Scientist: The surface this nanobody covers combines strands, a short loop and neighbouring helices on a CarD-like/TRCF RNAP-interacting domain-containing protein from Coriobacteriaceae.

The target sequence is: MFSIGEHIIHPGQGVCTVMGYEDAPSPMIILEAKHGHAKTRMMYPVAQQDRLHTCISREVAERLLDDYDEIEVDPFTERNSSLEETYFKKQLKYGAPQTIRVAKTMRQRIRDAEAQDKKPSSYYTRVLKEAHRRALEELAVALECTEDDIEERLAQIDPSFN

The starting nanobody, numbered sequentially rather than by an antibody scheme, is: QLQLQESGPGLVKPSETLSLTCTVSGGSVIDDDYFWSWIRQPPGKGLEWIGHIFGGASTTYNPSLENRVTISVDTSKNQFSLKLSSVTAADTAVYYCARHPDLNADPLDFDYRGQGTLVTVSS

This is the structural model for those sequences.
Amino acid sequence: MFSIGEHIIHPGQGVCTVMGYEDAPSPMIILEAKHGHAKTRMMYPVAQQDRLHTCISREVAERLLDDYDEIEVDPFTERNSSLEETYFKKQLKYGAPQTIRVAKTMRQRIRDAEAQDKKPSSYYTRVLKEAHRRALEELAVALECTEDDIEERLAQIDPSFN
Amino acid sequence: QLQLQESGPGLVKPSETLSLTCTVSGGSVIDDDYFWSWIRQPPGKGLEWIGHIFGGASTTYNPSLENRVTISVDTSKNQFSLKLSSVTAADTAVYYCARHPDLNADPLDFDYRGQGTLVTVSS
Repeated sequence: MFSIGEHIIHPGQGVCTVMGYEDAPSPMIILEAKHGHAKTRMMYPVAQQDRLHTCISREVAERLLDDYDEIEVDPFTERNSSLEETYFKKQLKYGAPQTIRVAKTMRQRIRDAEAQDKKPSSYYTRVLKEAHRRALEELAVALECTEDDIEERLAQIDPSFN
Repeated sequence: QLQLQESGPGLVKPSETLSLTCTVSGGSVIDDDYFWSWIRQPPGKGLEWIGHIFGGASTTYNPSLENRVTISVDTSKNQFSLKLSSVTAADTAVYYCARHPDLNADPLDFDYRGQGTLVTVSS
């Protein structure tokens, strides 16, 4: 079981904080989303807690940022854009480094389409927005700083990360 | 192709419990790529999100309703259900079940919705 105050990755939401436990009608973990939803209270069954995991460590987060330029974009393509979107959405469920790689990938695909005077697929922006949010939340938790601090640091490394 | 169908009583007495079921076909109610939501539209008003269930297990409720709401899943029937206790005339609305992608924080940004069912709370 997770400790109260611990930060975990919820596959549907991203970074959450463990607020407590309630028995209603079975043992439930009470979670609060870190992100922009004011005081969103979530309940997650203790019986399924193995689907949850902790945020990355400070050491892992520092290494990801130090090696950011070495993160290769994902070359996956699919004729059916809905299946392509589903592939990238699944990468987001369990946090970094996948969230960072997906964000980097979506930015590159948008730039490539625009360089060819083509309209980027609309899913690129949807997935990018979510990947970016999840990556910033987790890095900020791991490095014990604000999301704005992370954005500033990433802008020095890759100005297109935003 | 995904289809969502609401079922349940159209008339509920004040102070009783409103109970609705959404039957999902063409998809799985435990699919953890999606939130499975209840929303409602009171007469002459906009949509109001009631709550959702994710992965067959994780629930989130609108804070204004959370003391009265339970959302649950029956995986054997591929259904998810709403119970809203202690209803009043203010709970009269068209109730919809909906699927909402997990990529978006807006609880009203769904991609599939049932046809809706009118529930009237009448003394």

Colleague: Every structure here, and every verdict on binding, comes from computation rather than measurement. Each variant carries mutations in the nanobody and is compared with the parent sequence, the best design so far, which only an improvement replaces.

Scientist: What happens with p.Asp32Trp in CDR1 and p.Ser58Tyr in CDR2?

Colleague: Predicted affinity is far lower, with no reliable pose. In the parent, Asp32 forms a salt bridge with target Lys93, while Ser58 hydrogen-bonds to target His10 and the Met43 backbone. Bulky rings could disrupt either site.

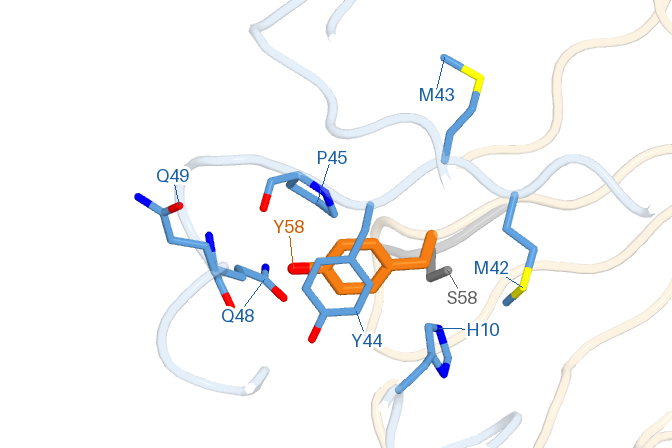
The p.Ser58Tyr mutation overlaid on the parent pose, with the old side chain gray, the new orange, and target residues, including His10 and Tyr44, blue. The close-ups each come from a single predicted structure, whose polar contacts are dashed; the description keeps to bonds found in a majority of the models.

Scientist: And p.Phe54Thr, in CDR2?

Colleague: It is expected to reduce affinity sharply. Phe54 rests against target His10, Pro11 and Gly12. Threonine is probably too small to cover that patch, and no convincing complex emerges.

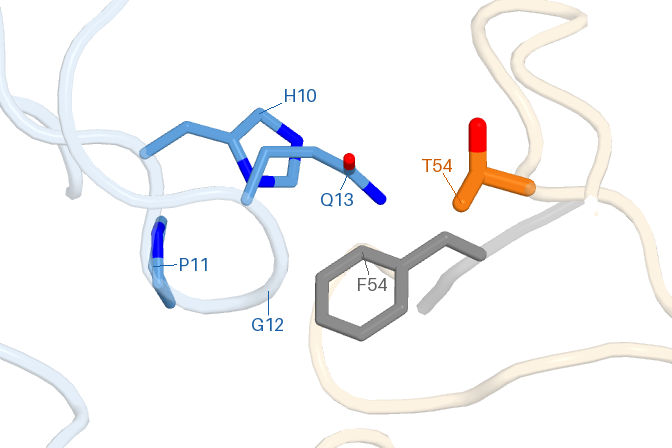
The p.Phe54Thr mutation beside target His10, Pro11 and Gly12.

Scientist: How about p.Ala57Gly with p.Thr59Phe, in the same loop?

Colleague: Predicted affinity is about the same, so the parent stays. Glycine largely gives up alanine's packing against target Pro45. Phenylalanine keeps the backbone hydrogen bond to target Met43 and adds packing there and on Met28, so loss and gain may cancel.

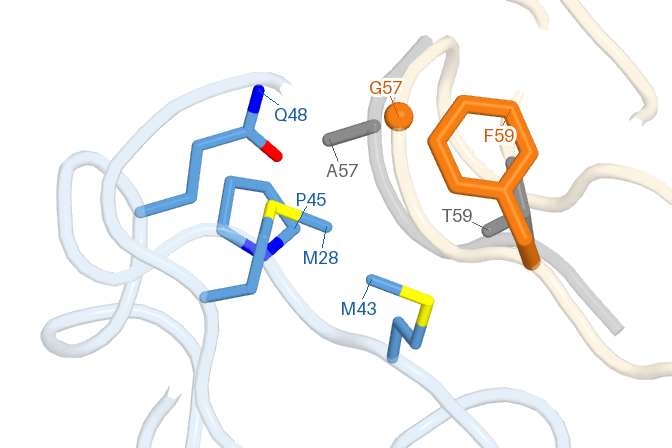
The p.Ala57Gly and p.Thr59Phe mutations near target Met28, Met43 and Pro45.

Scientist: What of p.Asp33Gly in CDR1 with p.Thr60Asn in CDR2?

Colleague: By the model, that variant is far less likely to bind, and its placement is uncertain. Glycine removes the charge that pairs with target Lys93, and asparagine may suit target Met42 less well than threonine does. Either could be responsible.

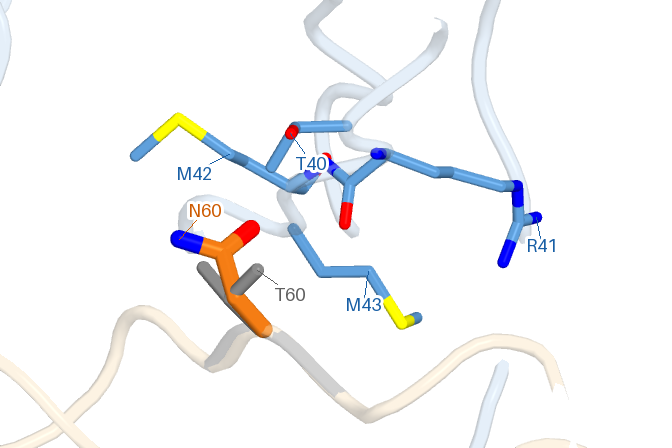
The p.Thr60Asn mutation overlaid on the parent pose near target Met42.

Scientist: Suppose p.Ser58Trp accompanies p.Ala105Gln, in CDR3?

Colleague: Predicted affinity falls steeply, leaving no dependable pose. Ala105 only grazes target His37, whereas Ser58 nestles against target His10 and Tyr44. Crowding by tryptophan is plausible, though not isolated here.

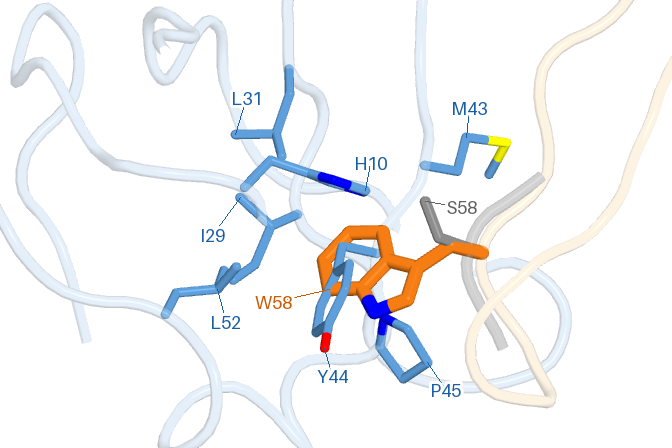
The p.Ser58Trp mutation overlaid on the parent pose near target His10 and Tyr44.

Scientist: And p.Asp33Glu with p.Ser58Met?

Colleague: Together they are expected to reduce affinity greatly, and the nanobody has no clear placement. Glutamate retains the charge that meets target Lys93 but is longer, while methionine lacks serine's hydroxyl for bonding to target His10.

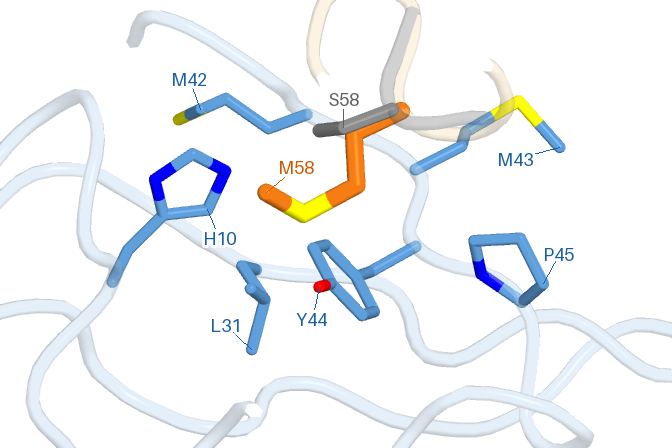
The p.Ser58Met mutation overlaid on the parent pose near target His10 and Met43.

Scientist: What does p.Ser58Asp do alongside p.Pro101Tyr, in CDR3?

Colleague: Predicted affinity is much lower, again without a trustworthy pose. Aspartate brings charge into serine's site by target His10, and tyrosine adds bulk where proline just brushes target Lys89. Their effects cannot be separated.

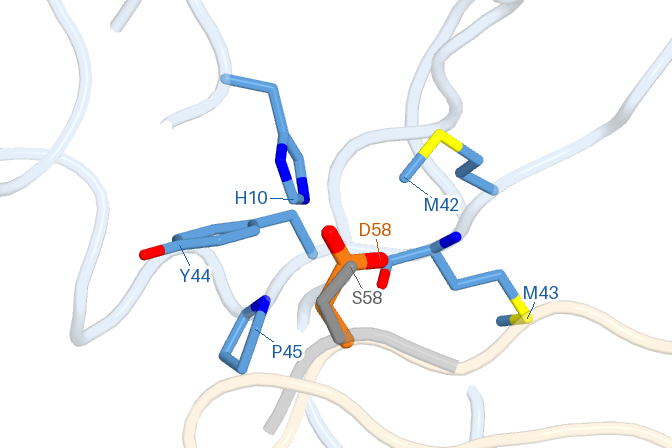
The p.Ser58Asp mutation overlaid on the parent pose near target His10 and Tyr44.

Scientist: How about p.Thr59Leu with p.Pro101Asp?

Colleague: The pair is expected to enhance affinity greatly, and this becomes the parent sequence. Leu59 keeps the backbone bond to target Met43 and adds hydrophobic packing against it. Asp101 forms a salt bridge with target Lys89, apparently tolerating the like charge of target Glu85 nearby. Elsewhere, the nanobody's Asp32 shifts its salt bridge to target Lys90, while its Ser58 loses the bond to target Met43.

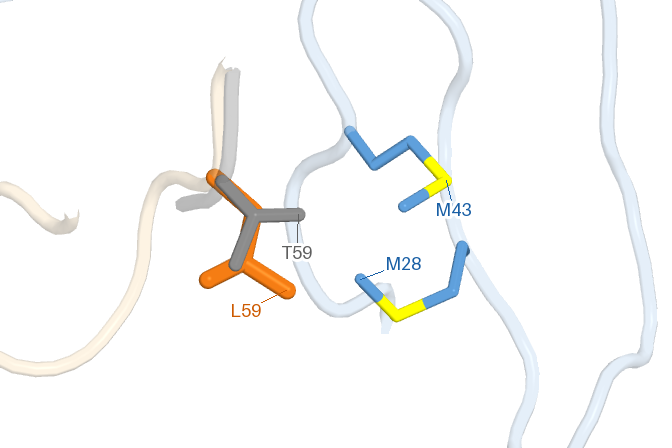
The p.Thr59Leu mutation beside target Met28 and Met43.

Scientist: What about p.Asp33Asn with p.Phe54Tyr?

Colleague: Predicted affinity is higher, and both carry forward. Tyr54 preserves the ring's packing and adds a hydrogen bond to target Lys93. Asn33 keeps a backbone hydrogen bond with target Lys89, although nanobody positions 32 and 33 both lose salt bridges to target Lys90. The new hydroxyl may help offset that.

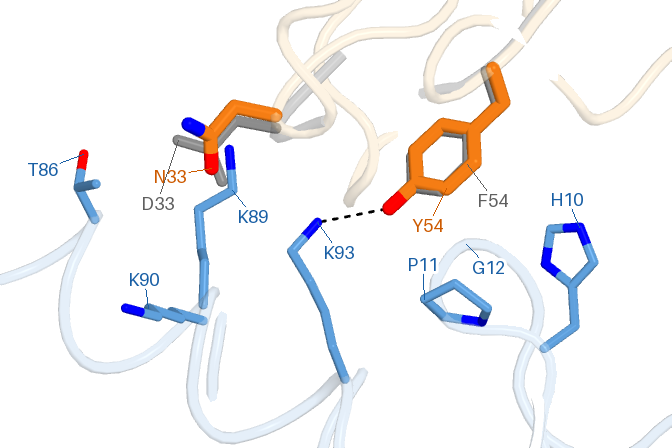
The p.Phe54Tyr and p.Asp33Asn mutations with target Pro11, Lys89, Lys90 and Lys93.

Scientist: And p.Thr60Trp with p.Tyr61Asp, both in CDR2?

Colleague: The model makes binding far less likely. Trp60 reaches beyond target Met42 to His10 and Gln13, but Asp61 gives up tyrosine's packing against target Met43 and scarcely reaches Arg41. Losing that aromatic contact may matter, or tryptophan may fit poorly.

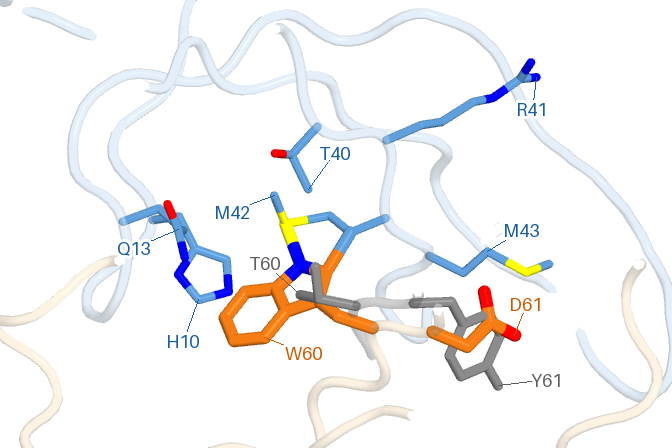
The p.Thr60Trp and p.Tyr61Asp mutations near target Gln13, Arg41, Met42 and Met43.

Scientist: What follows from p.Asn33Asp with p.Leu59Ile?

Colleague: Predicted affinity is lower. Asp33 loses the backbone bond with target Lys89. Ile59 retains its backbone bond to target Met43 but no longer packs against it, perhaps because it branches closer to the backbone than leucine.

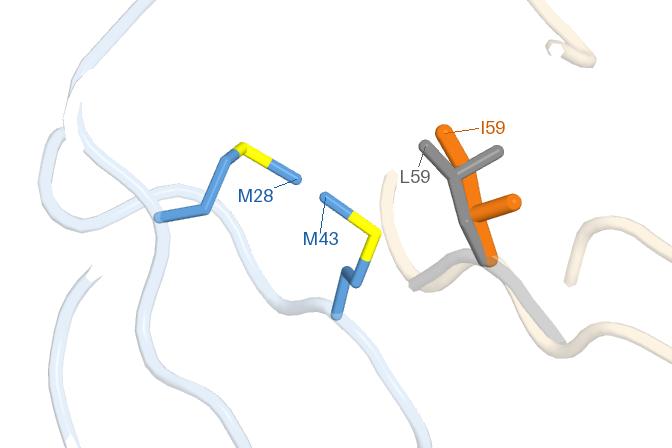
The p.Leu59Ile mutation beside target Met28 and Met43.

Scientist: And p.Leu59Thr alone?

Colleague: That is expected to reduce affinity. The backbone bond to target Met43 survives while the packing goes, suggesting that leucine's side chain contributes. Shape probably matters too, since phenylalanine packs there without a net gain in its paired variant.

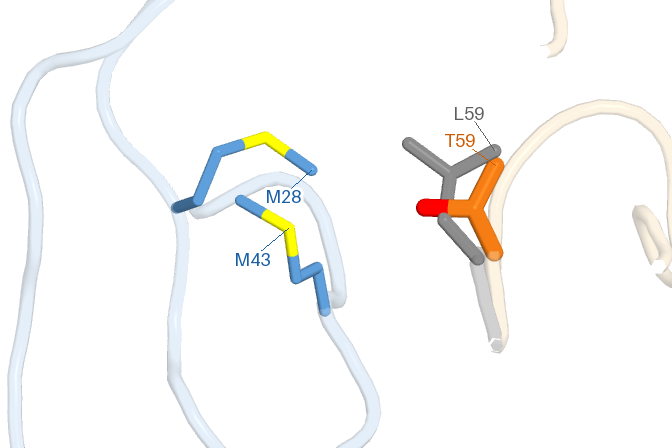
The p.Leu59Thr mutation beside target Met28 and Met43.

Scientist: How does p.Ala57Val fare?

Colleague: Predicted affinity is essentially unchanged, so alanine stays. Both side chains lie against target Tyr44 and Pro45, and the extra bulk seems to add little.

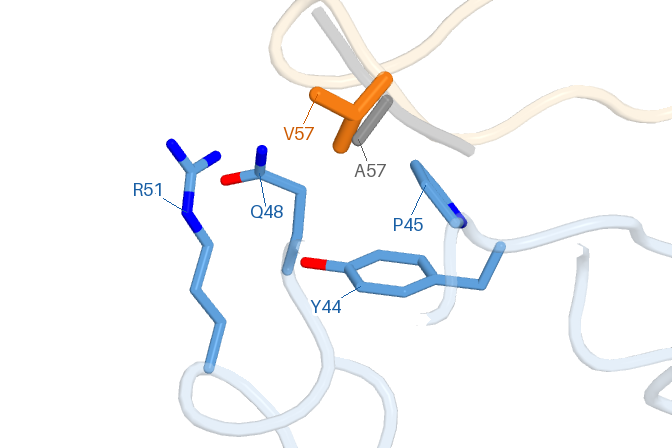
The p.Ala57Val mutation beside target Tyr44 and Pro45.

Scientist: What about p.Phe35Tyr, in CDR1?

Colleague: This variant is more likely to bind, by the model, and becomes the parent sequence. Phe35 only skims target Gly12 and Gln13, whereas tyrosine hydrogen-bonds to the Gly12 backbone and to Gln13. Its hydroxyl apparently reaches polar partners that the bare ring cannot use.

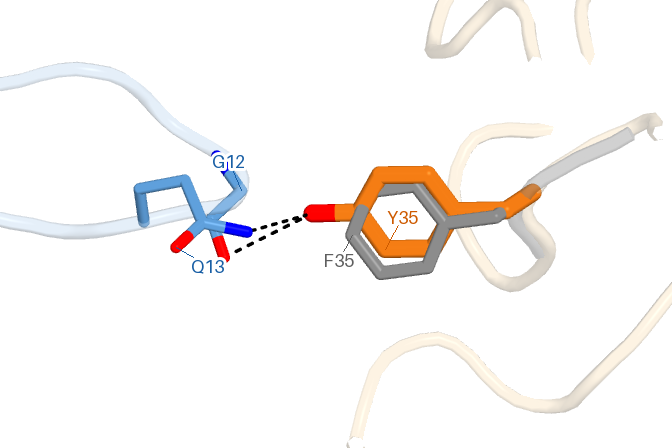
The p.Phe35Tyr mutation beside target Gly12 and Gln13.

Scientist: And p.Thr60Asp?

Colleague: Predicted affinity drops. Both residues pack against target Met42, so the contacts do not explain it. A charge beside that hydrophobic side chain may be unfavorable.

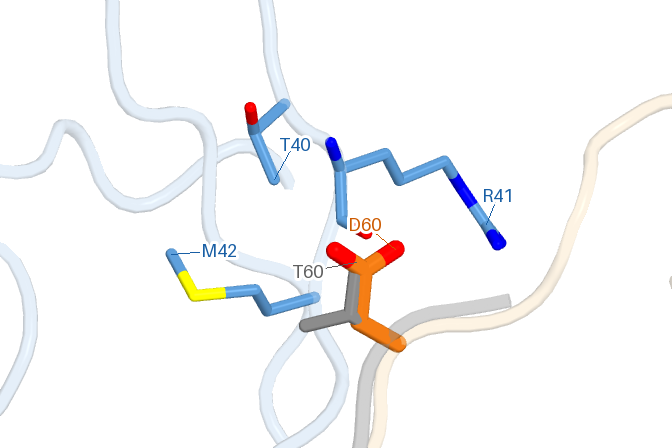
The p.Thr60Asp mutation near target Thr40, Arg41 and Met42.

Scientist: What does p.Ser58Val do?

Colleague: It is expected to reduce affinity severely, with no credible pose. Here position 58 changes alone. Valine's side chain cannot replace the hydrogen bond to target His10 and may crowd target Tyr44. A need for a small hydroxyl-bearing residue would fit every substitution at this position.

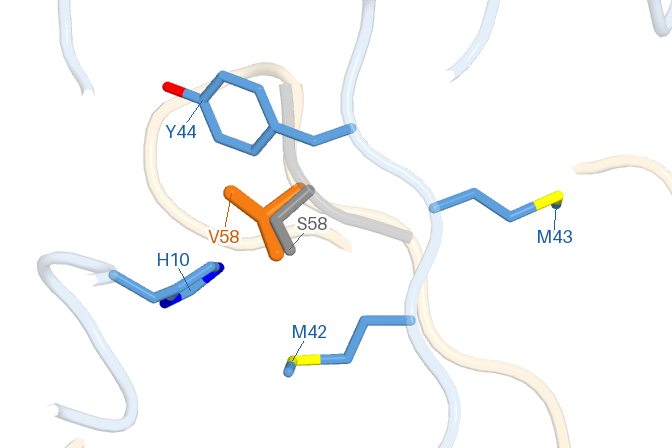
The p.Ser58Val mutation overlaid on the parent pose near target His10 and Tyr44.

Scientist: How about p.Tyr54Trp?

Colleague: Predicted affinity is lower. Tryptophan still covers target His10, Pro11 and Gly12, but loses the hydrogen bond to target Lys93. The nanobody's Tyr35 also loses its bond to Gly12, suggesting that the larger ring disturbs its neighbours.

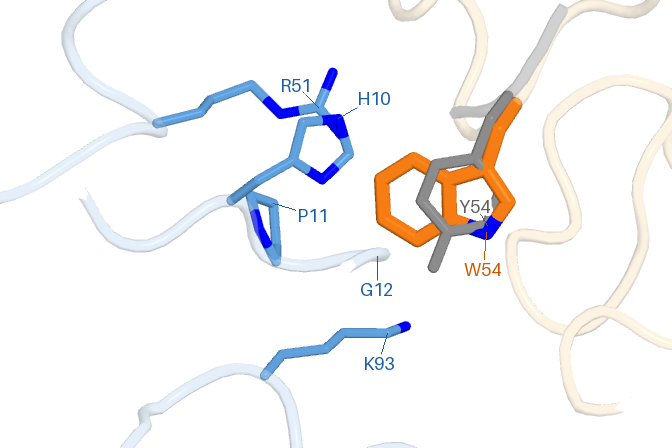
The p.Tyr54Trp mutation with target His10, Pro11, Gly12 and Lys93.

Scientist: And p.Asp32Tyr with p.Tyr54Gln?

Colleague: Binding becomes far less likely in the model, which finds no secure pose. Both parent residues contact target Lys93, and glutamine also removes the ring lying against target Pro11. That resembles the threonine result at position 54, though either mutation could contribute.

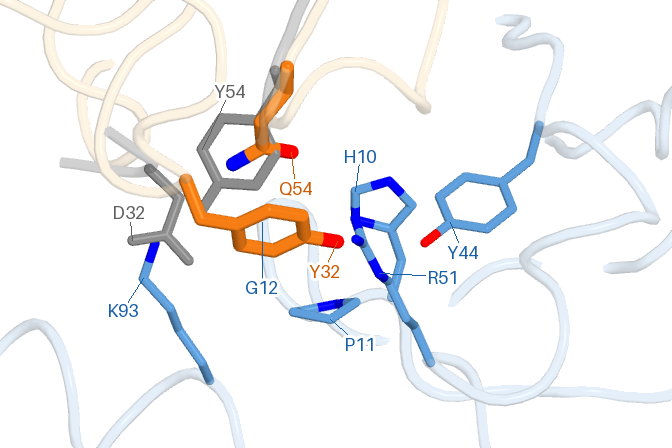
The p.Tyr54Gln and p.Asp32Tyr mutations near target His10, Pro11 and Lys93.

Scientist: Which design ranks highest overall?

Colleague: The one combining p.Asp33Asn, p.Phe35Tyr, p.Phe54Tyr, p.Thr59Leu and p.Pro101Asp. Its predicted affinity is far above that of the starting nanobody, and its interface is modelled with confidence.

Its sequence is: QLQLQESGPGLVKPSETLSLTCTVSGGSVIDDNYYWSWIRQPPGKGLEWIGHIYGGASLTYNPSLENRVTISVDTSKNQFSLKLSSVTAADTAVYYCARHDDLNADPLDFDYRGQGTLVTVSS

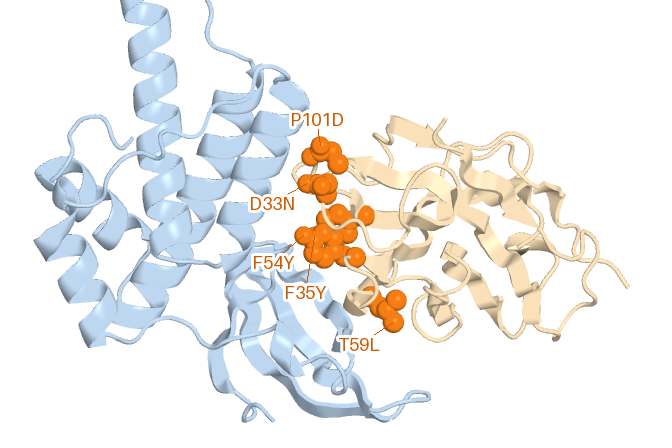
The whole final complex, with the target pale blue, the nanobody pale orange and the side chains that differ from the start as orange spheres.

Scientist: So what does this target want from a binder?

Colleague: The predictions favor a closely fitted CDR2. Tyrosine at 54 covers target His10 through Gly12 and bonds to Lys93, serine at 58 bonds to target His10, and leucine at 59 packs against target Met43. The nanobody's Thr60 and Tyr61 continue along that strand, while its Tyr35 offers a hydroxyl to target Gly12 and Gln13.

On the helical side, the favored design meets target Lys89 and Lys93 with backbone bonds from positions 32 and 33 and acidic side chains at 101 and 102, with its Leu103 packing alongside. Position 57 tolerates modest changes. The predictions argue against replacing Ser58, removing or enlarging the ring at 54, using threonine at 59, or putting a negative charge at 60.